# Side-chain changes in a minibinder for a DUF3870 protein

The target is a DUF3870 domain-containing protein from Eubacteriales.

Target sequence: MKYPNNSILVVGQAKPSRDDAIYMTHGEFYISLVVERDSGWILDVECNTILSVTSDFVASMFVGKNLRTDLQVLEAEIRSRYFALTQKPLIACMKDAYHRYIAVTGEN

Starting binder, the first baseline: SDKKKVKAYRKKLKKLRKYLWRRSKKLLKKVKDKEDRRFLRRMRIFLRNQKENIKTSNDLKYFEILNAYLGFLVKEFKKMA

Predicted starting complex, target first:
């Protein structure tokens, strides 16, 4: 087992807007995050991308960041370094995963 | 005091991060299992991204959690040897 026992999986997804429909006609975009629950550290990330170089680049931006505190940093990095039709879907997926993380870890 | 504990953790974790960084490089040269290699690549990104935080953070909780996680990585890397 490669993750600590208190790790959780959160999956964020985004449907493209009507304006993005051409870019995303083949399905929804999602991001899977393995998160150390107590800290919010992102230990691993995977998106539904075809190319391994894209997956590795996304990992280079996300792994080691903190899902609780680093959304703005991550968004800025995506906007400045990730030039693909999935840029806005990636940002939306990240924010959706954040909301699922908050719901699971008990802001209640 | 919390300030003394942070200083001690910073010294310890600078060394431990550097050790794990170098150890993971050596492991990538010999480990063939695809999932193990993927884990090593991900953890090398994690280790790189902690370098600045170890230098600049004054948050004792950060250091306590990082110390536990880097200890976990020492054990996981030993399993790959």
């Amino acid at each position: 087992m490669k993750y600590p026992n208190n790790s959780i999986l959160v999956v964020g997804q985004a449907k493209p807007s009507r304006d993005d429909a051409i870019y995303m006609t083949h399905g929804e975009f999602y991001i899977s995050l393995v998160v150390e629950r107590d800290s919010g550290w992102i230990l691993d990330v995977e998106c539904n991308t075809i190319l391994s170089v894209t997956s590795d680049f996304v990992a280079s931006m996300f792994v080691g960041k903190n899902l609780r505190t680093d959304l703005q940093v991550l968004e800025a990095e995506i906007r400045s370094r990730y030039f693909a039709l999935t840029q806005k879907p990636l940002i939306a997926c990240m924010k959706d995963a954040y909301h699922r993380y908050i719901a699971v870890t008990g802001e209640n | 005091s919390d300030k003394k504990k942070v200083k001690a953790y910073r010294k310890k974790l600078k060394k431990l991060r550097k050790y794990l960084w170098r150890r993971s490089k050596k492991l990538l040269k010999k480990v063939k299992d695809k999932e193990d290699r993927r884990f090593l690549r991900r953890m090398r990104i994690f280790l790189r991204n902690q370098k600045e935080n170890i230098k600049t953070s004054n948050d004792l909780k950060y250091f306590e959690i990082l110390n536990a996680y880097l200890g976990f990585l020492v054990k996981e890397f030993k399993k790959m040897a």

All structures and binding changes here are computed rather than measured, and reflect how favorable each variant's interface is predicted to be.

## D36W, M43Y and F46K

On the binder's second helix, Asp36 forms a salt bridge with target Lys2, Met43 grazes target Leu43, and Phe46 rests against target Trp41 and Gly64. What happens when the first two become aromatic and the third becomes lysine?

The design ranks far worse, and the baseline stays. The binder cannot be placed reliably, so its new contacts are unknown. Putting a charge where a phenyl ring met Trp41 is a plausible cost, though either bulky addition could contribute.

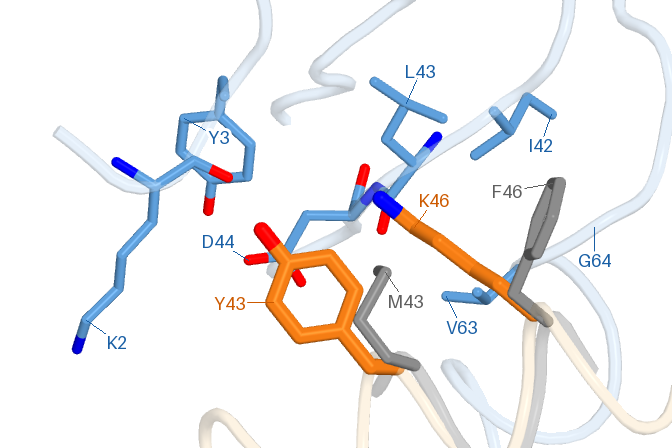
F46K and M43Y laid onto the baseline's pose, with old side chains gray, new ones orange, and target residues including Lys2, Leu43 and Gly64 blue. Only one of the repeated predictions is pictured each time, with dashes for its possible hydrogen bonds; the text goes by what most predictions agree on, which may be fewer bonds.

## F39E and I45T

Binder Phe39 lies against target Lys2, while binder Ile45 covers target Ala59, Ser60 and Val63. How does the design fare with polar residues at both positions?

It ranks about the same, and neither change is kept. Glu39 stays against Lys2 and adds a salt bridge to it. Thr45 retains Ser60 and Val63 but misses Ala59, and binder Glu35 loses its backbone hydrogen bond with Lys2. The gains and losses may roughly cancel.

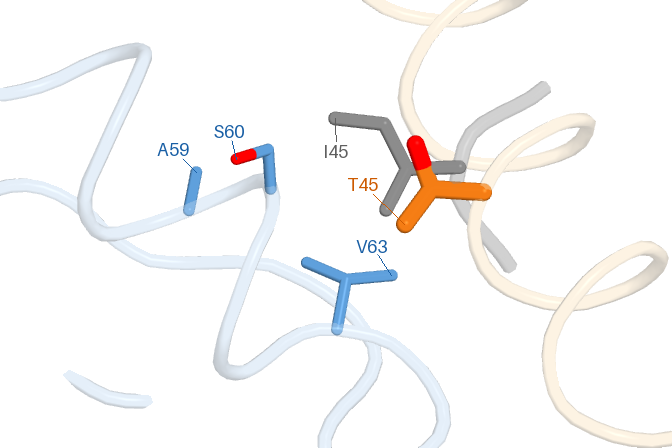
I45T beside target Ala59, Ser60 and Val63.

## R38S and R42V

Binder Arg38 forms salt bridges with target Asp44 and Glu46. Binder Arg42 pairs with target Asp44 and Asp56 and also touches Ala59. What follows from making both small and neutral?

Predicted affinity decreases sharply, so both arginines remain. No dependable bound structure emerges. Removing both positive charges from this acidic patch may be responsible, but their separate roles cannot be read from this design.

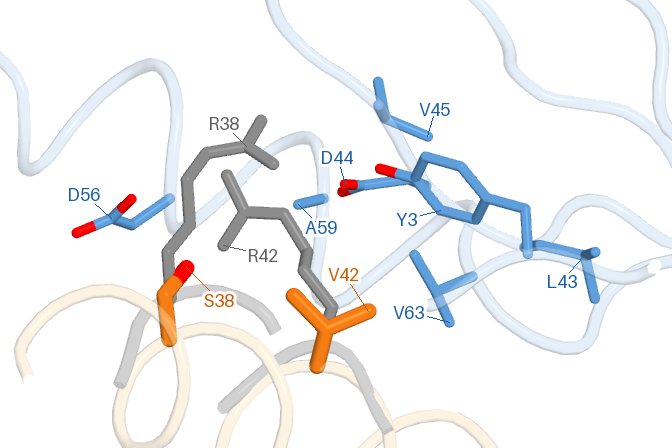
R42V and R38S near target Asp44, Asp56 and Ala59.

## N49H, Y69Q and E76D

Binder Asn49 hydrogen-bonds to the backbone of target Val63. On the binder's third helix, Tyr69 meets target Pro4 and Leu43, and Glu76 brushes target Met1 and Lys2. How do histidine, glutamine and aspartate compare?

This combination underperforms in silico and is set aside. Its placement is uncertain. Glutamine may be a poor substitute for a ring against nonpolar side chains, and histidine may not reproduce asparagine's hydrogen-bond geometry.

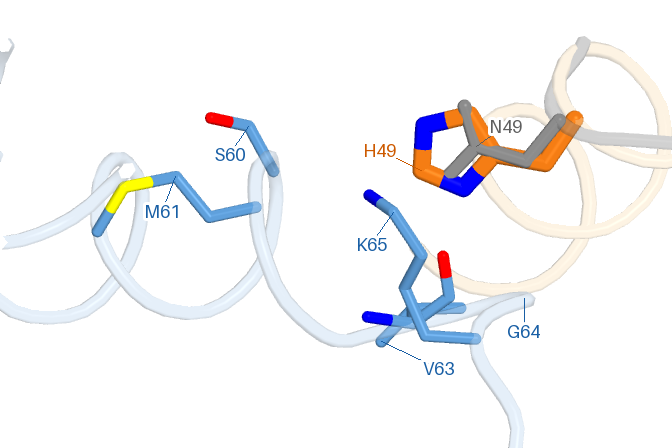
N49H with target Ser60, Val63 and Gly64.

## R42S and Q50Y

Binder Arg42 reaches target Asp44, Asp56 and Ala59, and binder Gln50 hydrogen-bonds to the backbone of target Gly64. What if the first shrinks to serine and the second grows to tyrosine?

The design ranks far lower, leaving the baseline in place. There is no trustworthy structure to inspect. Serine probably covers little of the surface that arginine did, while tyrosine may fit poorly where an amide met the backbone.

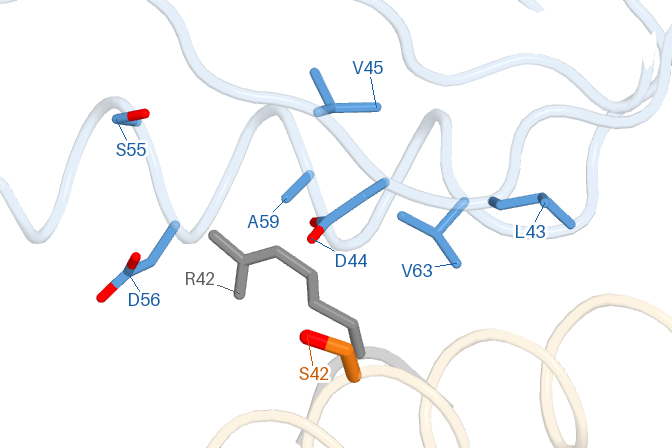
R42S facing target Asp44, Asp56 and Ala59.

## D33E and Y62F

Asp33, in a binder loop, only skims target Lys2, and binder Tyr62 sits against target Trp41. Does it matter if the acid lengthens and the ring loses its hydroxyl?

Predicted affinity is essentially unchanged, and the baseline is retained. Glu33 makes no lasting target contact, while Phe62 still meets Trp41. This suggests that the ring supplies the useful contact at position 62.

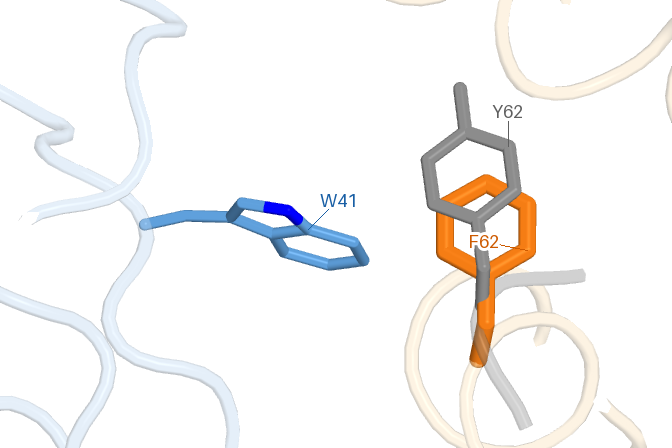
Y62F next to target Trp41.

## D33G, I45R and Y69W

Binder Asp33 lies at the fringe of target Lys2, binder Ile45 contacts target Ala59, Ser60 and Val63, and binder Tyr69 contacts target Pro4 and Leu43. What comes of a more flexible loop and two larger interface residues?

Together they are predicted to diminish binding, and none is adopted. The bound arrangement is unresolved. A long, charged arginine may suit the largely nonpolar Ala59 and Val63 patch poorly, although the tryptophan or glycine could also be responsible.

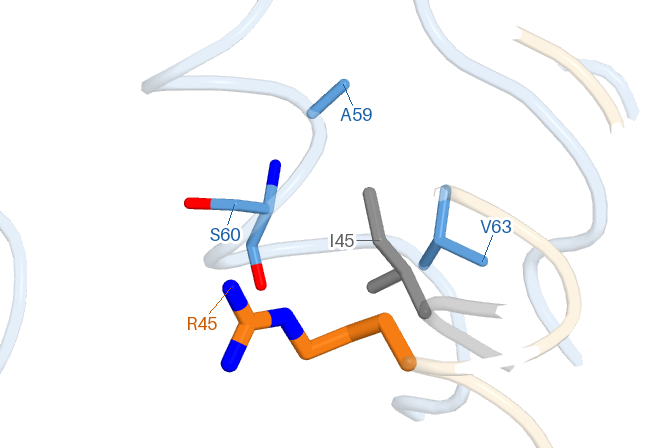
I45R alongside target Ala59, Ser60 and Val63.

## F46L and E76R

Binder Phe46 lies against target Trp41 and Gly64, while binder Glu76 has only glancing contact with target Met1 and Lys2. How does a smaller hydrophobic residue fare alongside a charge reversal?

The design ranks worse and is dropped. With no reliable complex, two explanations remain open: leucine may fill the space beside Trp41 less well than a flat ring, or arginine may repel Lys2.

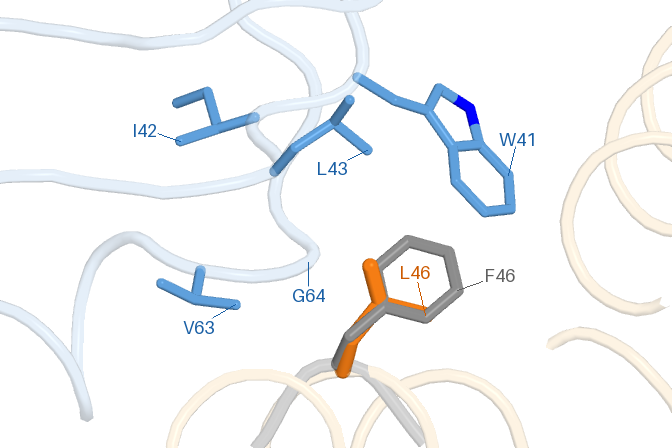
F46L among target Trp41, Leu43, Val63 and Gly64.

## E35S, R38N and R42I

Binder Glu35 shares a backbone hydrogen bond with target Lys2, and binder Arg38 and Arg42 engage the target's Asp44, Glu46 and Asp56. What is the effect of neutralizing all three binder residues?

Predicted affinity decreases, and the baseline stands. The prediction does not settle on a binding position. As with R38S and R42V, the acidic patch loses both positive partners, which may account for the decline.

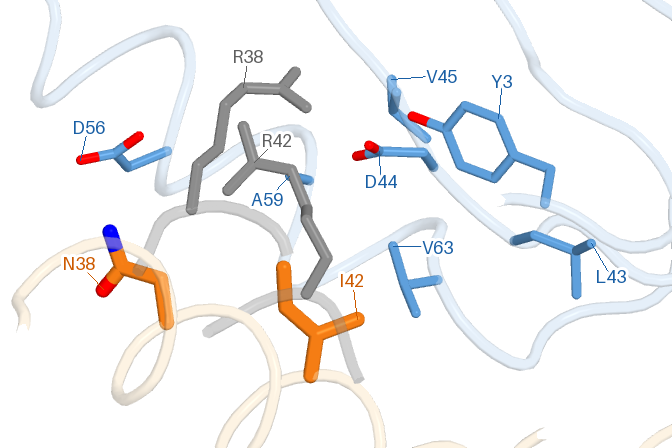
R42I and R38N opposite target Asp44, Asp56 and Ala59.

## R42A and Q50A

Binder Arg42 bridges target Asp44 and Asp56, and binder Gln50 bonds to the backbone of target Gly64. What happens when both are trimmed to alanine?

The design ranks lower and is not carried forward. Its contacts cannot be assigned with confidence. Alanine generally suits helices, so lost side-chain interactions seem a likelier cause than a disturbed fold.

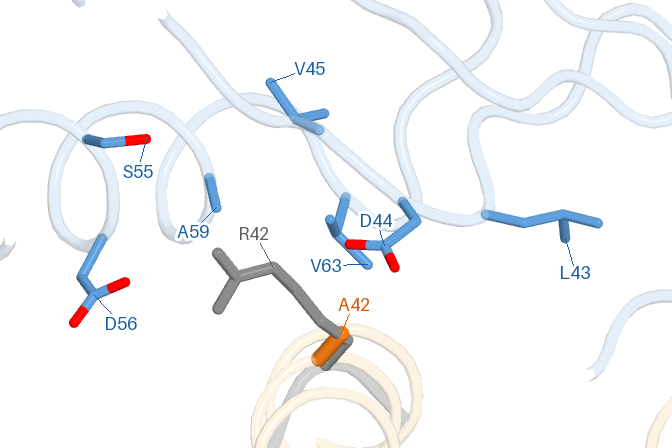
R42A near target Asp44, Asp56 and Ala59.

## F39Q, R42Y and Q50T

Binder Phe39 touches target Lys2, binder Arg42 spans target Asp44, Asp56 and Ala59, and binder Gln50 reaches the backbone of target Gly64. How do glutamine, tyrosine and threonine perform in their places?

They underperform the baseline in silico and are discarded. No clear binding mode is predicted. Threonine may fall short of Gly64, and a rigid ring may be awkward at position 42, but no single change is isolated.

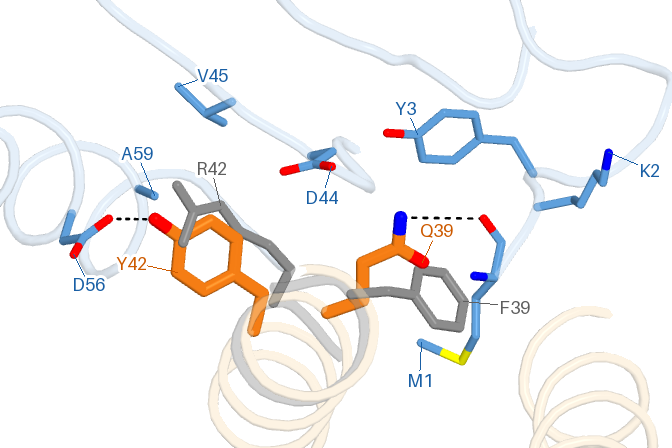
R42Y and F39Q with target Lys2, Asp44, Asp56 and Ala59.

## R42P and L66E

Binder Arg42 faces target Asp44, Asp56 and Ala59 from within the second helix, and binder Leu66 leans on target Trp41. What do proline and glutamate do here?

They are predicted to diminish binding greatly, so the baseline holds. The modelled placement is unreliable, but chemistry makes both suspect. Proline lacks the backbone NH that a helix uses for hydrogen bonding, and glutamate brings charge to a hydrophobic contact.

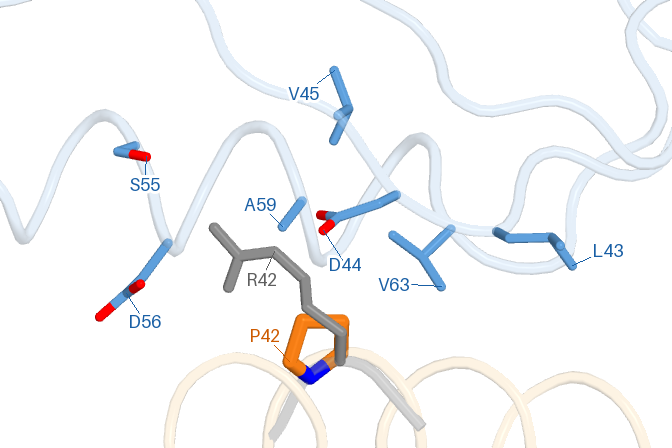
R42P laid onto the baseline's pose, near target Asp44, Asp56 and Ala59.

## R38T, Q50I and F72W

Binder Arg38 pairs with target Asp44 and Glu46, binder Gln50 bonds to the backbone of target Gly64, and binder Phe72 lies along target Lys2, Tyr3 and Pro4. How do two branched residues and a larger ring compare?

The design ranks worse, and none of its changes is kept. Its bound structure is too uncertain to interpret. Isoleucine's side chain cannot hydrogen-bond to Gly64, which is one possible cost, and tryptophan may crowd the target's N-terminal loop.

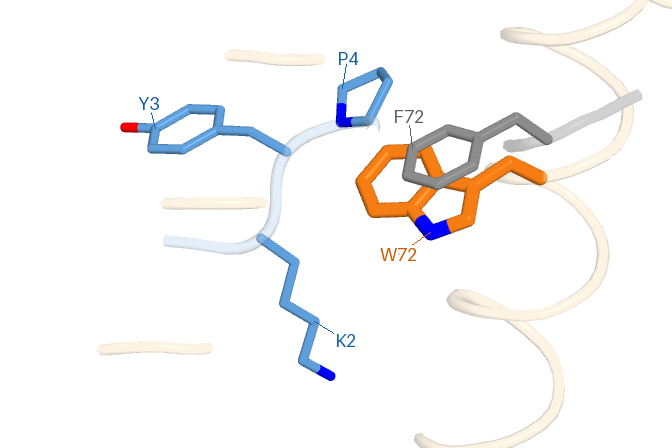
F72W beside target Lys2, Tyr3 and Pro4.

## N53R and I65D

Binder Asn53 has no consistent target contact, while binder Ile65 rests against target Ser39 and Trp41. What results from giving each a charge?

The design ranks far better and becomes the baseline, carrying both changes forward. Arg53 forms a salt bridge with target Asp70, and Asp65 still contacts Ser39 and Trp41. Binder Tyr69 also gains contact with Trp41, while target Lys2 loses its backbone hydrogen bond with binder Glu35 and its packing with binder Phe72.

Arginine's reach to a previously unused acid is an attractive explanation, though Asp65 may share the credit.

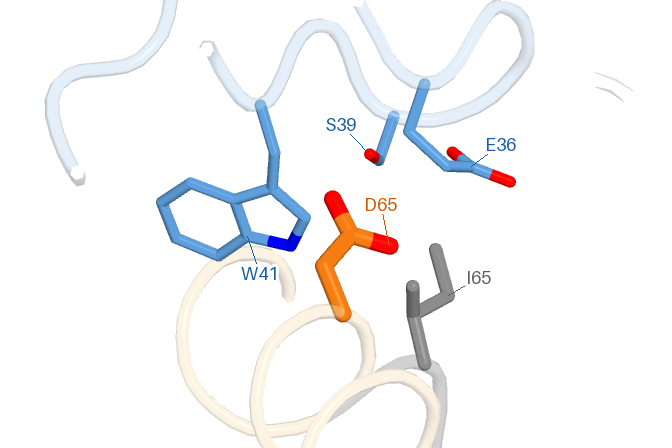
I65D near target Glu36, Ser39 and Trp41.

## R38L and D65S

Binder Arg38 still bridges target Asp44 and Glu46, and binder Asp65 touches target Ser39 and Trp41. What happens when both lose their charge?

Predicted affinity holds about level, and the baseline stays. Leu38 makes no persistent target contact. Ser65 both touches and hydrogen-bonds to Trp41, which binder Gln50 now meets too. The Arg38 salt bridges may be dispensable while binder Arg42 remains, or the new contacts may offset their loss.

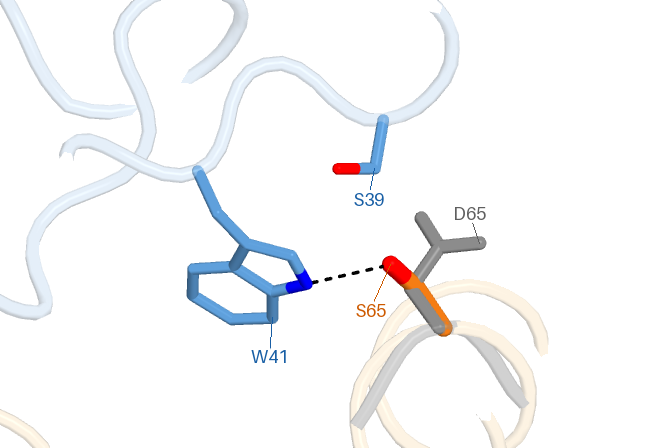
D65S with target Ser39 and Trp41.

## E35Q and R42E

In this baseline, binder Glu35 just grazes target Met1, while binder Arg42 forms a salt bridge with target Asp44 and touches Ala59. What follows from neutralizing one charge and reversing the other?

The design underperforms heavily in silico and is dropped. Gln35 remains at the edge of Met1, but Glu42 presses a negative charge against Asp44, and binder Ile45 loses contact with Ala59. Repulsion between the two acids is the likeliest cause.

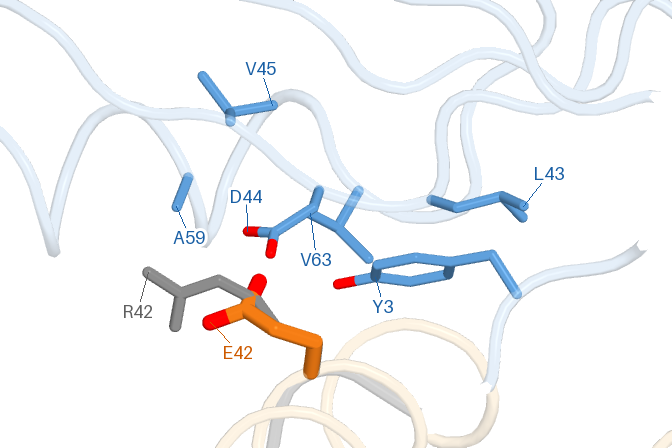
R42E facing target Asp44, Ala59 and Val63.

## R38V and I45V

Binder Arg38 engages target Asp44 and Glu46, and binder Ile45 spans target Ala59, Ser60 and Val63. How does valine do at both positions?

It is predicted to diminish binding, so neither change is adopted. Val38 has no stable target contact, and Val45 keeps Ser60 and Val63 but not Ala59. Similar losses are tolerated separately in the R38L and I45T designs, so the cost may come from combining them without any compensating contact.

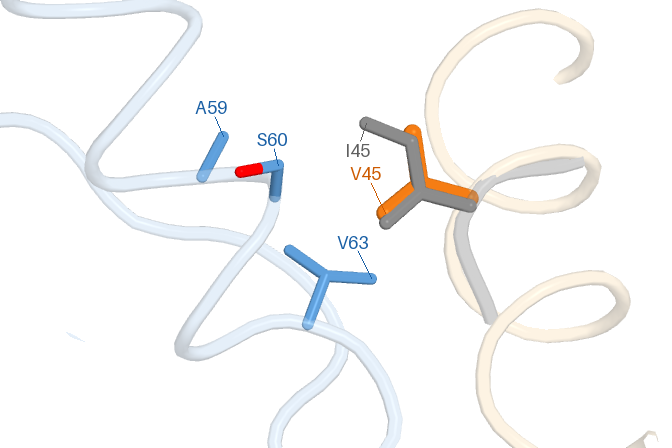
I45V alongside target Ala59, Ser60 and Val63.

## R42L, Q50N and M80L

Binder Arg42 pairs with target Asp44 and touches Ala59, binder Gln50 bonds to the backbone of target Gly64, and binder Met80 rests on target Lys2. What comes of two leucines and a shorter amide?

Predicted affinity increases, and all three changes enter the baseline. Leu42 lies against Asp44 without a salt bridge, Asn50 preserves the bond to Gly64, and Leu80 stays on Lys2. Binder Arg38 and Phe39 now meet target Met1, and binder Phe72 regains Lys2. In exchange, Arg38 lets go of target Glu46, Phe39 of target Tyr3, and binder Met43 of target Leu43.

Closer packing around the target's N-terminus may help, with Arg38 still balancing the charge of Asp44. No single change can be credited.

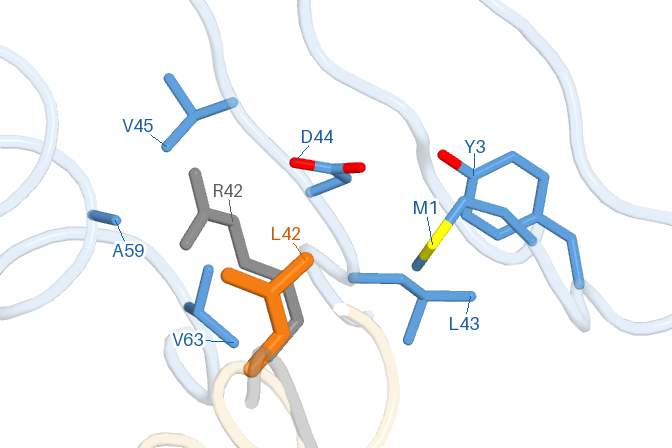
R42L near target Met1, Asp44 and Ala59.

## The final design

The best design overall carries R42L, Q50N, N53R, I65D and M80L. It ranks far better than the start, and its interface is predicted with confidence.

Final binder: SDKKKVKAYRKKLKKLRKYLWRRSKKLLKKVKDKEDRRFLRLMRIFLRNNKERIKTSNDLKYFEDLNAYLGFLVKEFKKLA

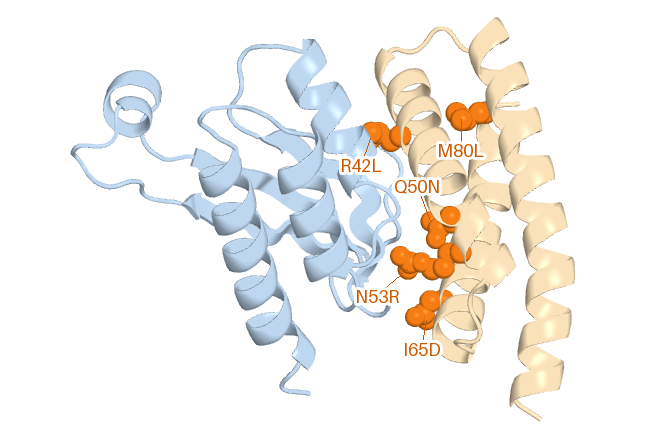
The whole final complex, with the target pale blue, the binder pale orange, and side chains that differ from the start as orange spheres.

## What this target wants from a binder

The predictions favor a hydrophobic, largely aromatic core. Binder Phe46, Tyr62, Leu66 and Tyr69 surround target Trp41, with phenylalanine also tolerated at 62, while nearby position 65 accepts aspartate or serine. Binder Ile45 covers target Ala59 and Val63, and binder Phe39, Phe72 and Leu80 line the target's N-terminal loop, where binder Glu76 pairs with Lys2.

Around that core, they favor amides at binder positions 49 and 50 to hydrogen-bond with the target backbone, arginine at 53 opposite target Asp70, and at least one arginine at 38 or 42 for target Asp44. Leucine fits at 42 in the design that keeps Arg38 and an amide at 50.

They disfavor designs with an acid or proline at binder position 42, a charge at 45, 46 or 66, no amide at 50, or neither arginine at 38 and 42. Because every design combines changes, these preferences remain inferences.